Client: The target is a bacterial dodecin domain-containing protein: MKIETKYSYEKTWSLTSEADLLKIIAEEVGDADPEGTLVYIKEVIKTGKEITVGSCKFRVKKEEK

The starting nanobody, numbered sequentially along its chain, is: DVQLVESGGGLVQAGGSLRLSCAASGFTFTIVTEYWGRQAPGKGREWVSGINLRDGKTYYASSVKGRFTISRDNAKNTLYLQMNNLKPEDTALYYCATLVFIEGPIPILKLYWGQGTQVTVSS

Structure prediction before any mutation:
Amino acid sequence: MKIETKYSYEKTWSLTSEADLLKIIAEEVGDADPEGTLVYIKEVIKTGKEITVGSCKFRVKKEEK
Amino acid sequence: DVQLVESGGGLVQAGGSLRLSCAASGFTFTIVTEYWGRQAPGKGREWVSGINLRDGKTYYASSVKGRFTISRDNAKNTLYLQMNNLKPEDTALYYCATLVFIEGPIPILKLYWGQGTQVTVSS
């Protein structure tokens, strides 16, 4: 699963590594367990939804064709 | 919004025990993870313990492991911290925090904090 993020002040989505996803979660919501939270986030966004985590949105990267 | 109210703090001698409670109420939400944290006078905040409500996994800071136990009463929507063998260095403001999922047009993960309950351990 490839995940993109976009901060509220950004115009474009960026492909984001798992390590950076965990860092974003910890920083944006003060989370003590960002690994467990990422599992939950993946379950939500795999349905095609976006989710907001602090000032940052997460989504699954759409594949071409 | 979510309201968190801690209780159970107080003054206790070293070696004693206390049980903290955190009652959660408010708008409709799904709790993902709950935490206990503490802040000693003049010190930074530290995480003490947490519980992931999806798989029941618990964790503890090394300084409290074996002495503190996190648990939850789902019927009362109440989080607990059992603190045994208390030491003067455990003196702090103890607060609960709850990571919640808020459904809506754009779903949100948000961390809510209580105001805290004071624990003072005399030597």

Consultant: The structures and outcomes here are all computed predictions, not measurements.

Client: Does the nanobody's Y35H/L99F/L109Y variant still hold onto the target as well as the start?

Consultant: No, it is predicted to hold on far less well. In the start, which remains our reference, Y35 hydrogen-bonds to the target's D31, L99 rests on its V29 and T37, and L109 nestles among its Y40, I41, I51 and V53. The variant has no reliable pose, so crowding by the new rings is only a possibility.

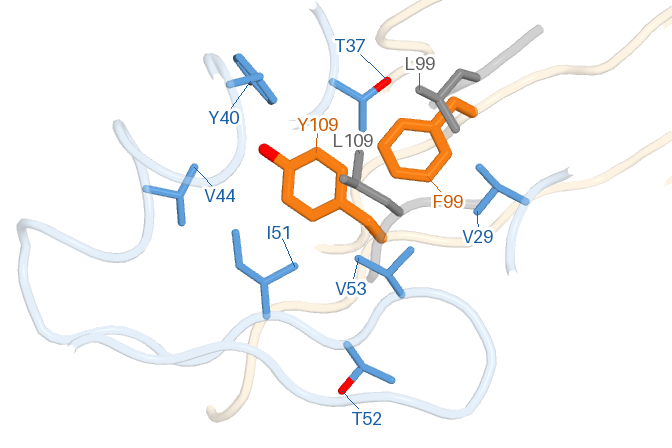
L109Y and L99F near target V29, T37, Y40 and I51, with old side chains gray, new ones orange and target residues blue. Only one of the repeated predictions is pictured each time, with dashes for its possible hydrogen bonds; only those that persist from model to model count as bonds in the text.

Client: Would E103Q/I108T/L109F leave the nanobody binding any differently from the reference?

Consultant: Yes, far more weakly, by prediction. In CDR3, E103 forms a salt bridge with target K49, while I108 only grazes the target. Glutamine removes the charge and phenylalanine may overfill L109's site, but no dependable pose supports either explanation.

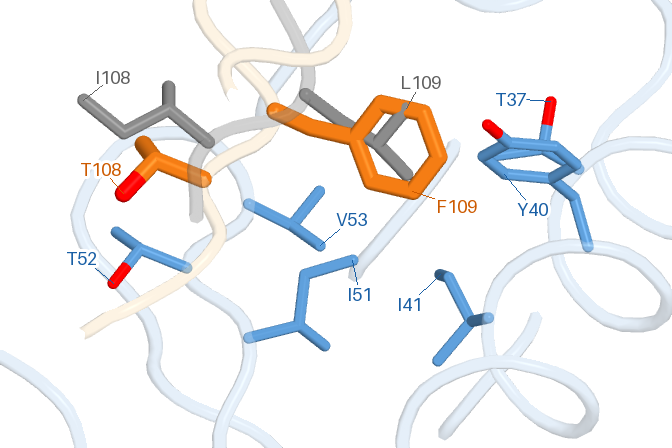
L109F and I108T beside target Y40, I41, I51 and T52.

Client: Is it true that V32I/E103Q/L111W would leave binding unaffected?

Consultant: No, predicted binding drops sharply. V32 in CDR1 normally lies against target Y40, and L111 in CDR3 against target V29. Both grow while E103 loses its charge, and the variant cannot be placed with confidence, so the cause stays open.

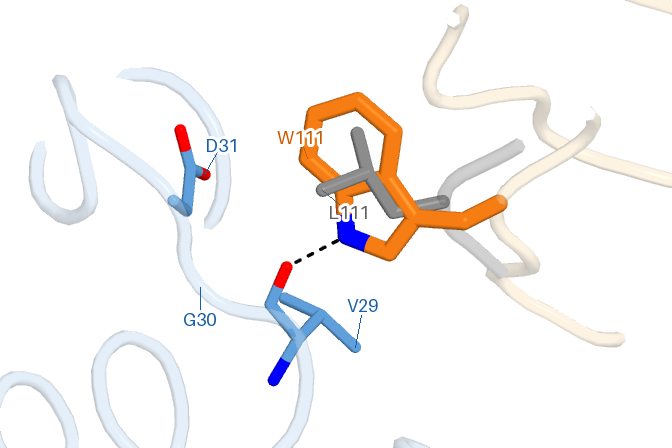
L111W beside target V29, G30 and D31.

Client: Is binding preserved in the Y35H/N52F variant?

Consultant: No, it is predicted to be reduced. Histidine still touches the target's D31 and A32 but loses tyrosine's hydrogen bond to D31. In CDR2, F52 settles against target G36, which asparagine only brushes. The lost bond may outweigh that added contact.

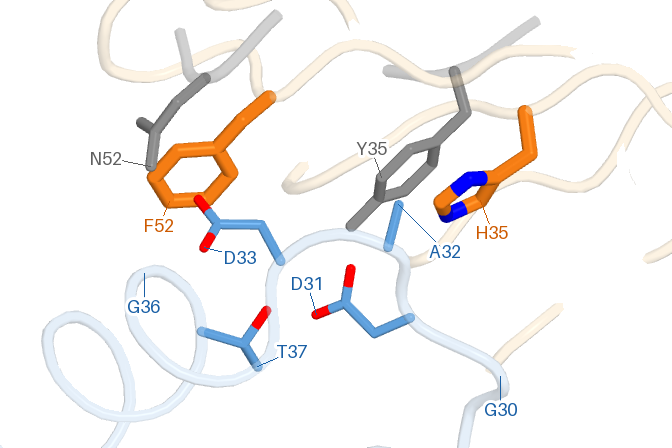
Y35H and N52F with target D31, A32, D33 and G36.

Client: Does R54T/L99H/I106F hold on as well as the reference?

Consultant: No, its predicted hold is much weaker. R54 in CDR2 leans on target Y40 and pairs with target E43, a salt bridge threonine cannot make. Histidine brings polarity to L99's largely nonpolar contact, while I106 is peripheral. No trustworthy pose shows which matters.

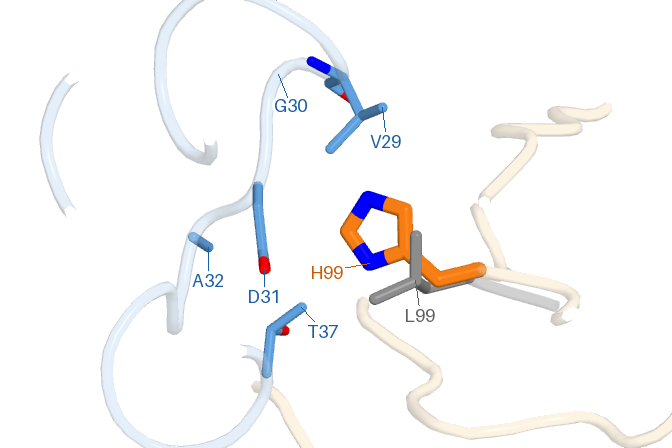
L99H, laid onto the reference's pose, near target V29, D31 and T37.

Client: Would Y59W/I108R bind any differently?

Consultant: Yes, more strongly in the prediction, so it becomes the reference. W59 in CDR2 keeps tyrosine's contact with target A32, using a broader ring. R108 lies against target T52, which isoleucine hardly reaches. Either replacement could supply the gain.

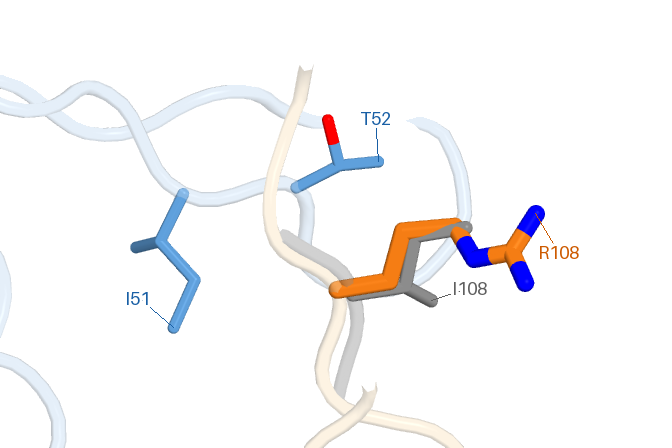
I108R beside target I51 and T52.

Client: Would V32L/P107M leave binding unaffected?

Consultant: No, computed binding falls steeply. L32 still meets target Y40, and M107 in CDR3 keeps the backbone hydrogen bond to target T52 while adding contact with I51. However, the binder's L109 loses target Y40 and I41, and its Y35 stops packing against D31. The longer side chains may displace these neighbours.

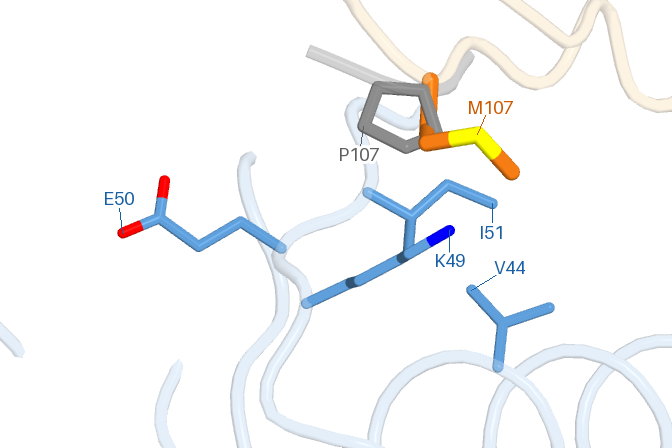
P107M near target V44, K49, E50 and I51.

Client: Is binding preserved with F101L/P107L?

Consultant: Preserved and improved, the prediction says, and this is the new reference. In CDR3, L101 retains target Y40 and I51 but gives up V44. L107 keeps the backbone bond to target T52 and adds packing against K49 and I51, which may more than repay the smaller residue at 101.

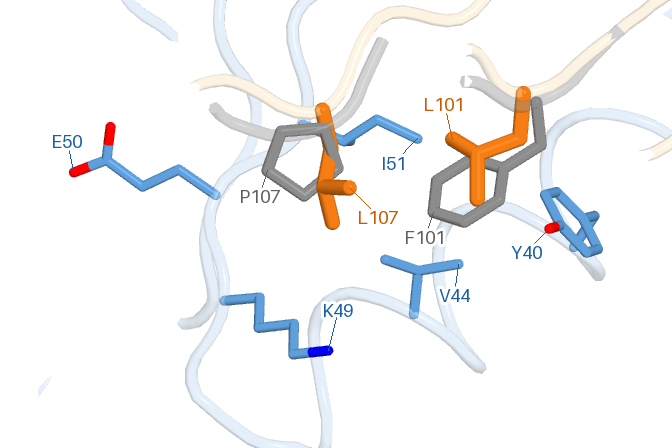
P107L and F101L with target Y40, V44, K49 and I51.

Client: Does L99M/L101F still hold on as well as before?

Consultant: No, it is expected to hold far less well. F101 regains target V44, but M99 trades target T37 for V29 and D31, and the binder's Y35, W47 and L111 all lose packing against D31. Since earlier references accommodate F101, methionine intruding near D31 is the likelier cause.

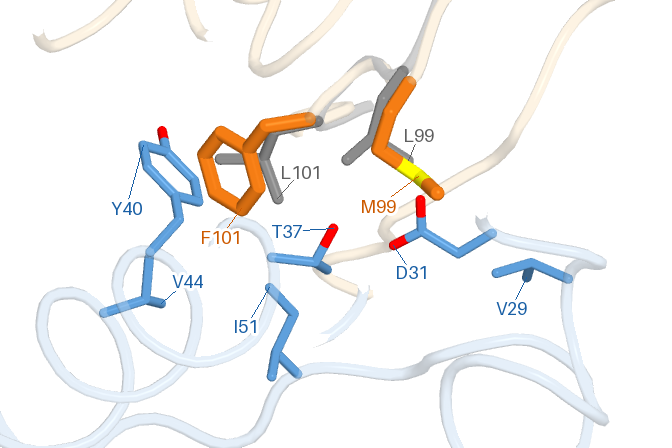
L101F and L99M with target V29, D31, T37, Y40 and V44.

Client: Would R108T/L111Q change how the nanobody binds?

Consultant: Yes, modelled binding is far weaker. Position 108 only skims target T52 either way. Q111 keeps target V29 but loses D31, as does the framework's W47, although L99 gains V29. A polar amide may be a poor substitute for leucine here.

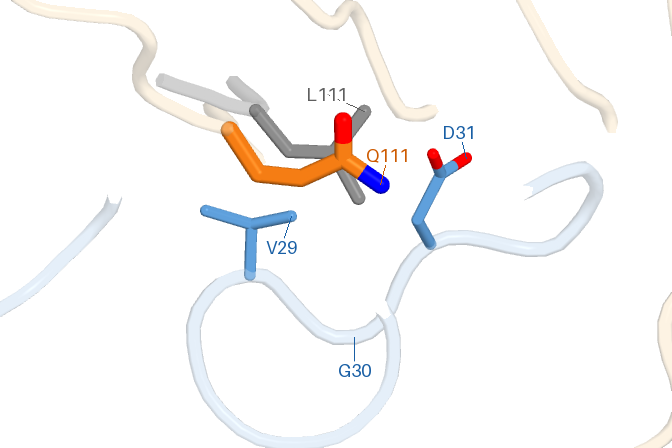
L111Q beside target V29, G30 and D31.

Client: Is it true that W59L/L99G/L111I makes no difference to binding?

Consultant: No, a large drop is predicted. The replacements shrink the side chain on target A32, remove the one on T37 and reshape the one on V29 and D31. Lost packing is a plausible reason, though no reliable pose emerges.

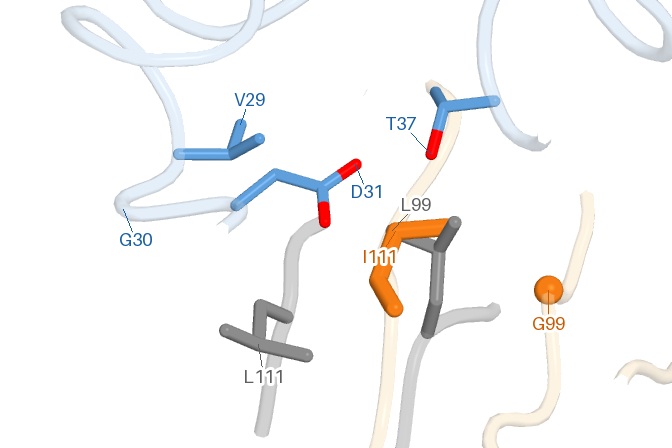
L111I and L99G near target V29, D31 and T37.

Client: Is binding preserved in L101Y/L107N/R108I?

Consultant: Yes, and predicted to improve, so all three carry forward into the reference. Y101 reaches target V44 as well as Y40 and I51. N107 gives up packing on target K49, but its amide hydrogen-bonds to the backbone of E50, and the binder's E103 regains its salt bridge to K49. Position 108 stays marginal, suggesting that the gain comes from the other two.

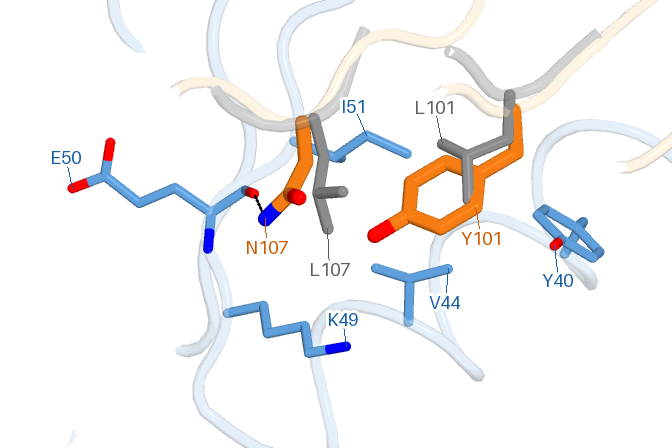
L107N and L101Y with target Y40, V44, K49, E50 and I51.

Client: Does L99F/Y101W hold on as well as that reference?

Consultant: No, far less well, by prediction. L99 sits on target T37, and Y101 across Y40, V44 and I51. Both replacements add bulk that these sites may not accept, but the variant's placement is too uncertain to tell.

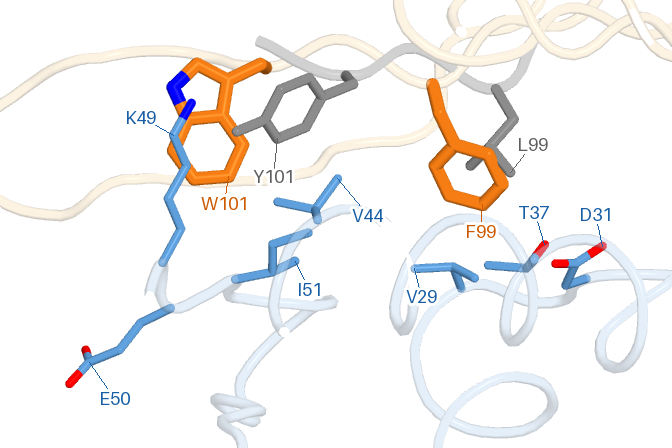
Y101W and L99F near target V29, T37, V44 and I51.

Client: Would Y35I/N107I bind differently from the reference?

Consultant: Yes, much more weakly in the prediction. Y35 hydrogen-bonds to target D31 and N107 to the backbone of target E50, and an isoleucine side chain can do neither. That is a reasonable explanation, with no dependable pose to confirm it.

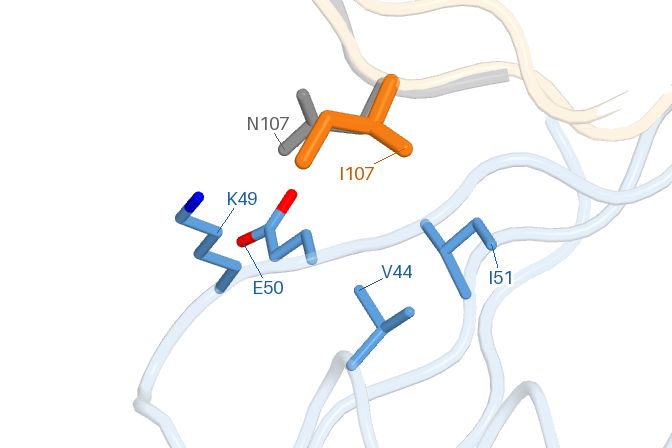
N107I near target V44, K49, E50 and I51.

Client: Is binding unaffected by Y101M/I108S/L109M?

Consultant: No, it is predicted to fall a long way. Both methionines keep their predecessors' partners, M109 adds target T37, and S108 remains peripheral. Elsewhere, the binder's L99 gains target V29, but E103 loses its bridge to K49 and L111 loses D31. Flexible chains may touch the same residues without seating CDR3 as well.

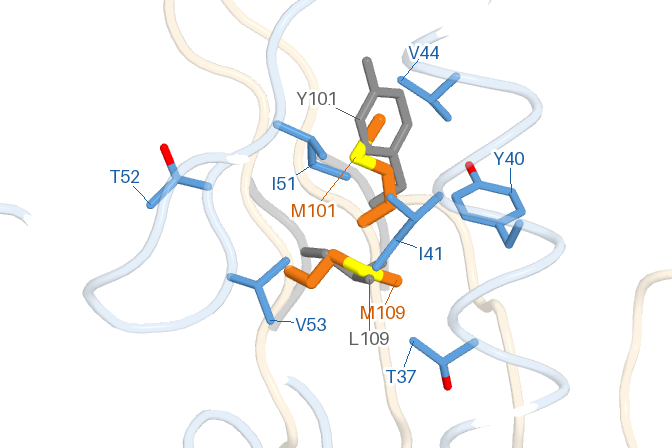
L109M and Y101M with target T37, Y40, V44 and I51.

Client: Is binding preserved with Y101V/L111I?

Consultant: No, computed binding is greatly reduced. V101 keeps only target Y40, and I111 only V29. The binder's links from E103 to K49, N107 to E50 and W47 to D31 also disappear. These beta-branched residues seem to lack the necessary reach.

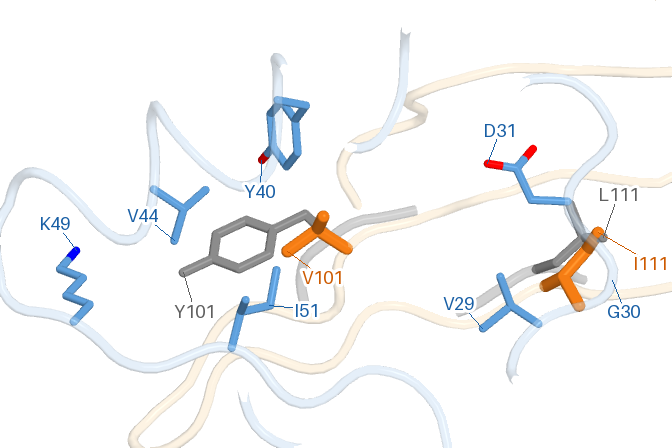
Y101V and L111I with target V29, D31, Y40, V44 and I51.

Client: Does E103D/N107I hold onto the target equally well?

Consultant: No, its expected hold is far weaker. Aspartate keeps the charge but loses the bridge to target K49, perhaps because it is shorter. I107 lies against target K49 and I51 without the hydrogen bond to E50. The binder's W47 and L111 also lose target D31.

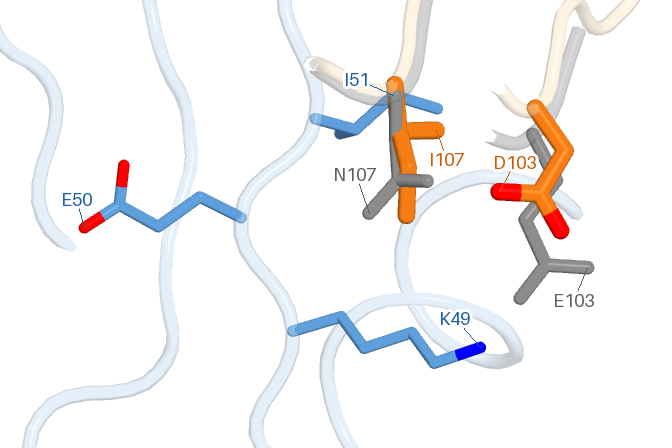
N107I and E103D beside target K49, E50 and I51.

Client: Would V32W/L109Y make any difference to binding?

Consultant: Yes, predicted binding is much weaker. V32 and L109 both press on target Y40, and large rings may not fit around it. As in the other trials with an aromatic residue at 109, there is no convincing pose to inspect.

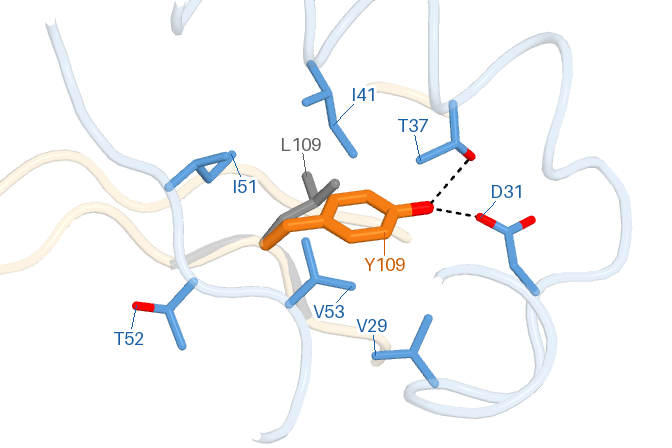
L109Y near target T37, I41, I51, T52 and V53.

Client: Is it true that I106N/N107H/I108N would leave binding as it is?

Consultant: No, it drops heavily in the prediction. H107 keeps the backbone bond to target T52 and touches K49 and I51, but loses asparagine's bond to E50. Positions 106 and 108 make little contact before or after, so the contacts explain the size of this loss only partly.

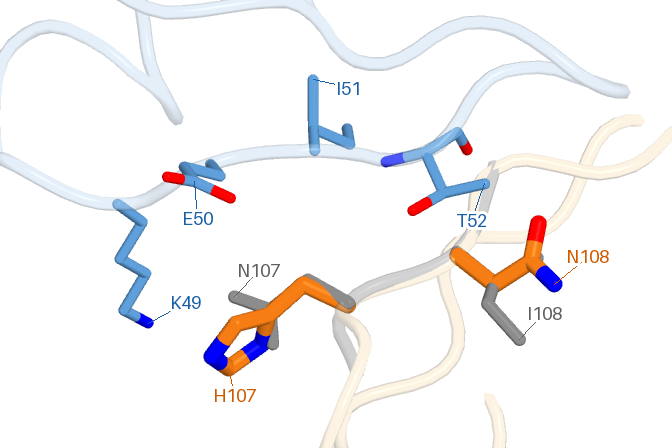
N107H and I108N with target K49, E50, I51 and T52.

Client: Which design ranks best overall?

Consultant: The reference from the twelfth trial, predicted to bind far better than the start. It differs by Y59W/F101Y/P107N, with position 108 back at isoleucine: DVQLVESGGGLVQAGGSLRLSCAASGFTFTIVTEYWGRQAPGKGREWVSGINLRDGKTWYASSVKGRFTISRDNAKNTLYLQMNNLKPEDTALYYCATLVYIEGPINILKLYWGQGTQVTVSS

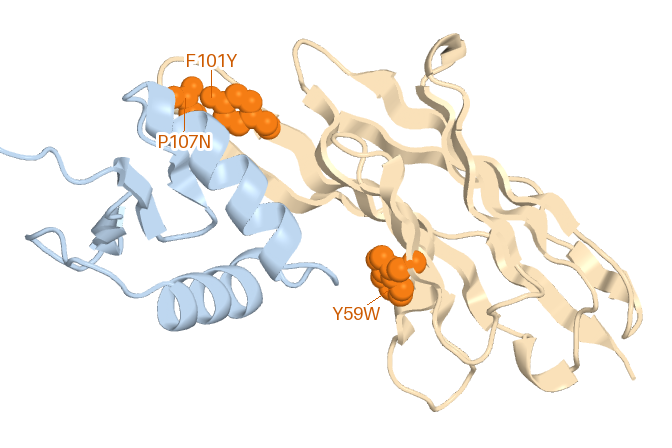
The whole final complex, with the target pale blue, the binder pale orange and side chains that differ from the start as orange spheres.

Client: What does this target want from a binder?

Consultant: The predictions favor a CDR3 that covers the hydrophobic surface between the target's helix and strand. That means leucine at 109 among target Y40, I41, I51 and V53, and tyrosine at 101 reaching V44, although leucine also serves there in one improved design. The backbones of binder residues 107 and 109 pair with target T52. Around them, the favored polar contacts are asparagine at 107 to the backbone of target E50, glutamate at 103 to K49, and arginine at 54 to E43.

Along the target's V29 to T37 stretch, they favor the aromatic Y35, W47 and W59, with Y35 hydrogen-bonding to D31, and leucines at 99 and 111. A compact valine at 32 suits target Y40, while binder positions 106 and 108 make little contact.

The variants to avoid are those that replace the leucines at 99, 109 or 111, enlarge V32, or remove the hydrogen bond at 35 or the salt bridge at 103. Every trial combines replacements, so these preferences are inferred from patterns across variants, and none is established for a single position alone.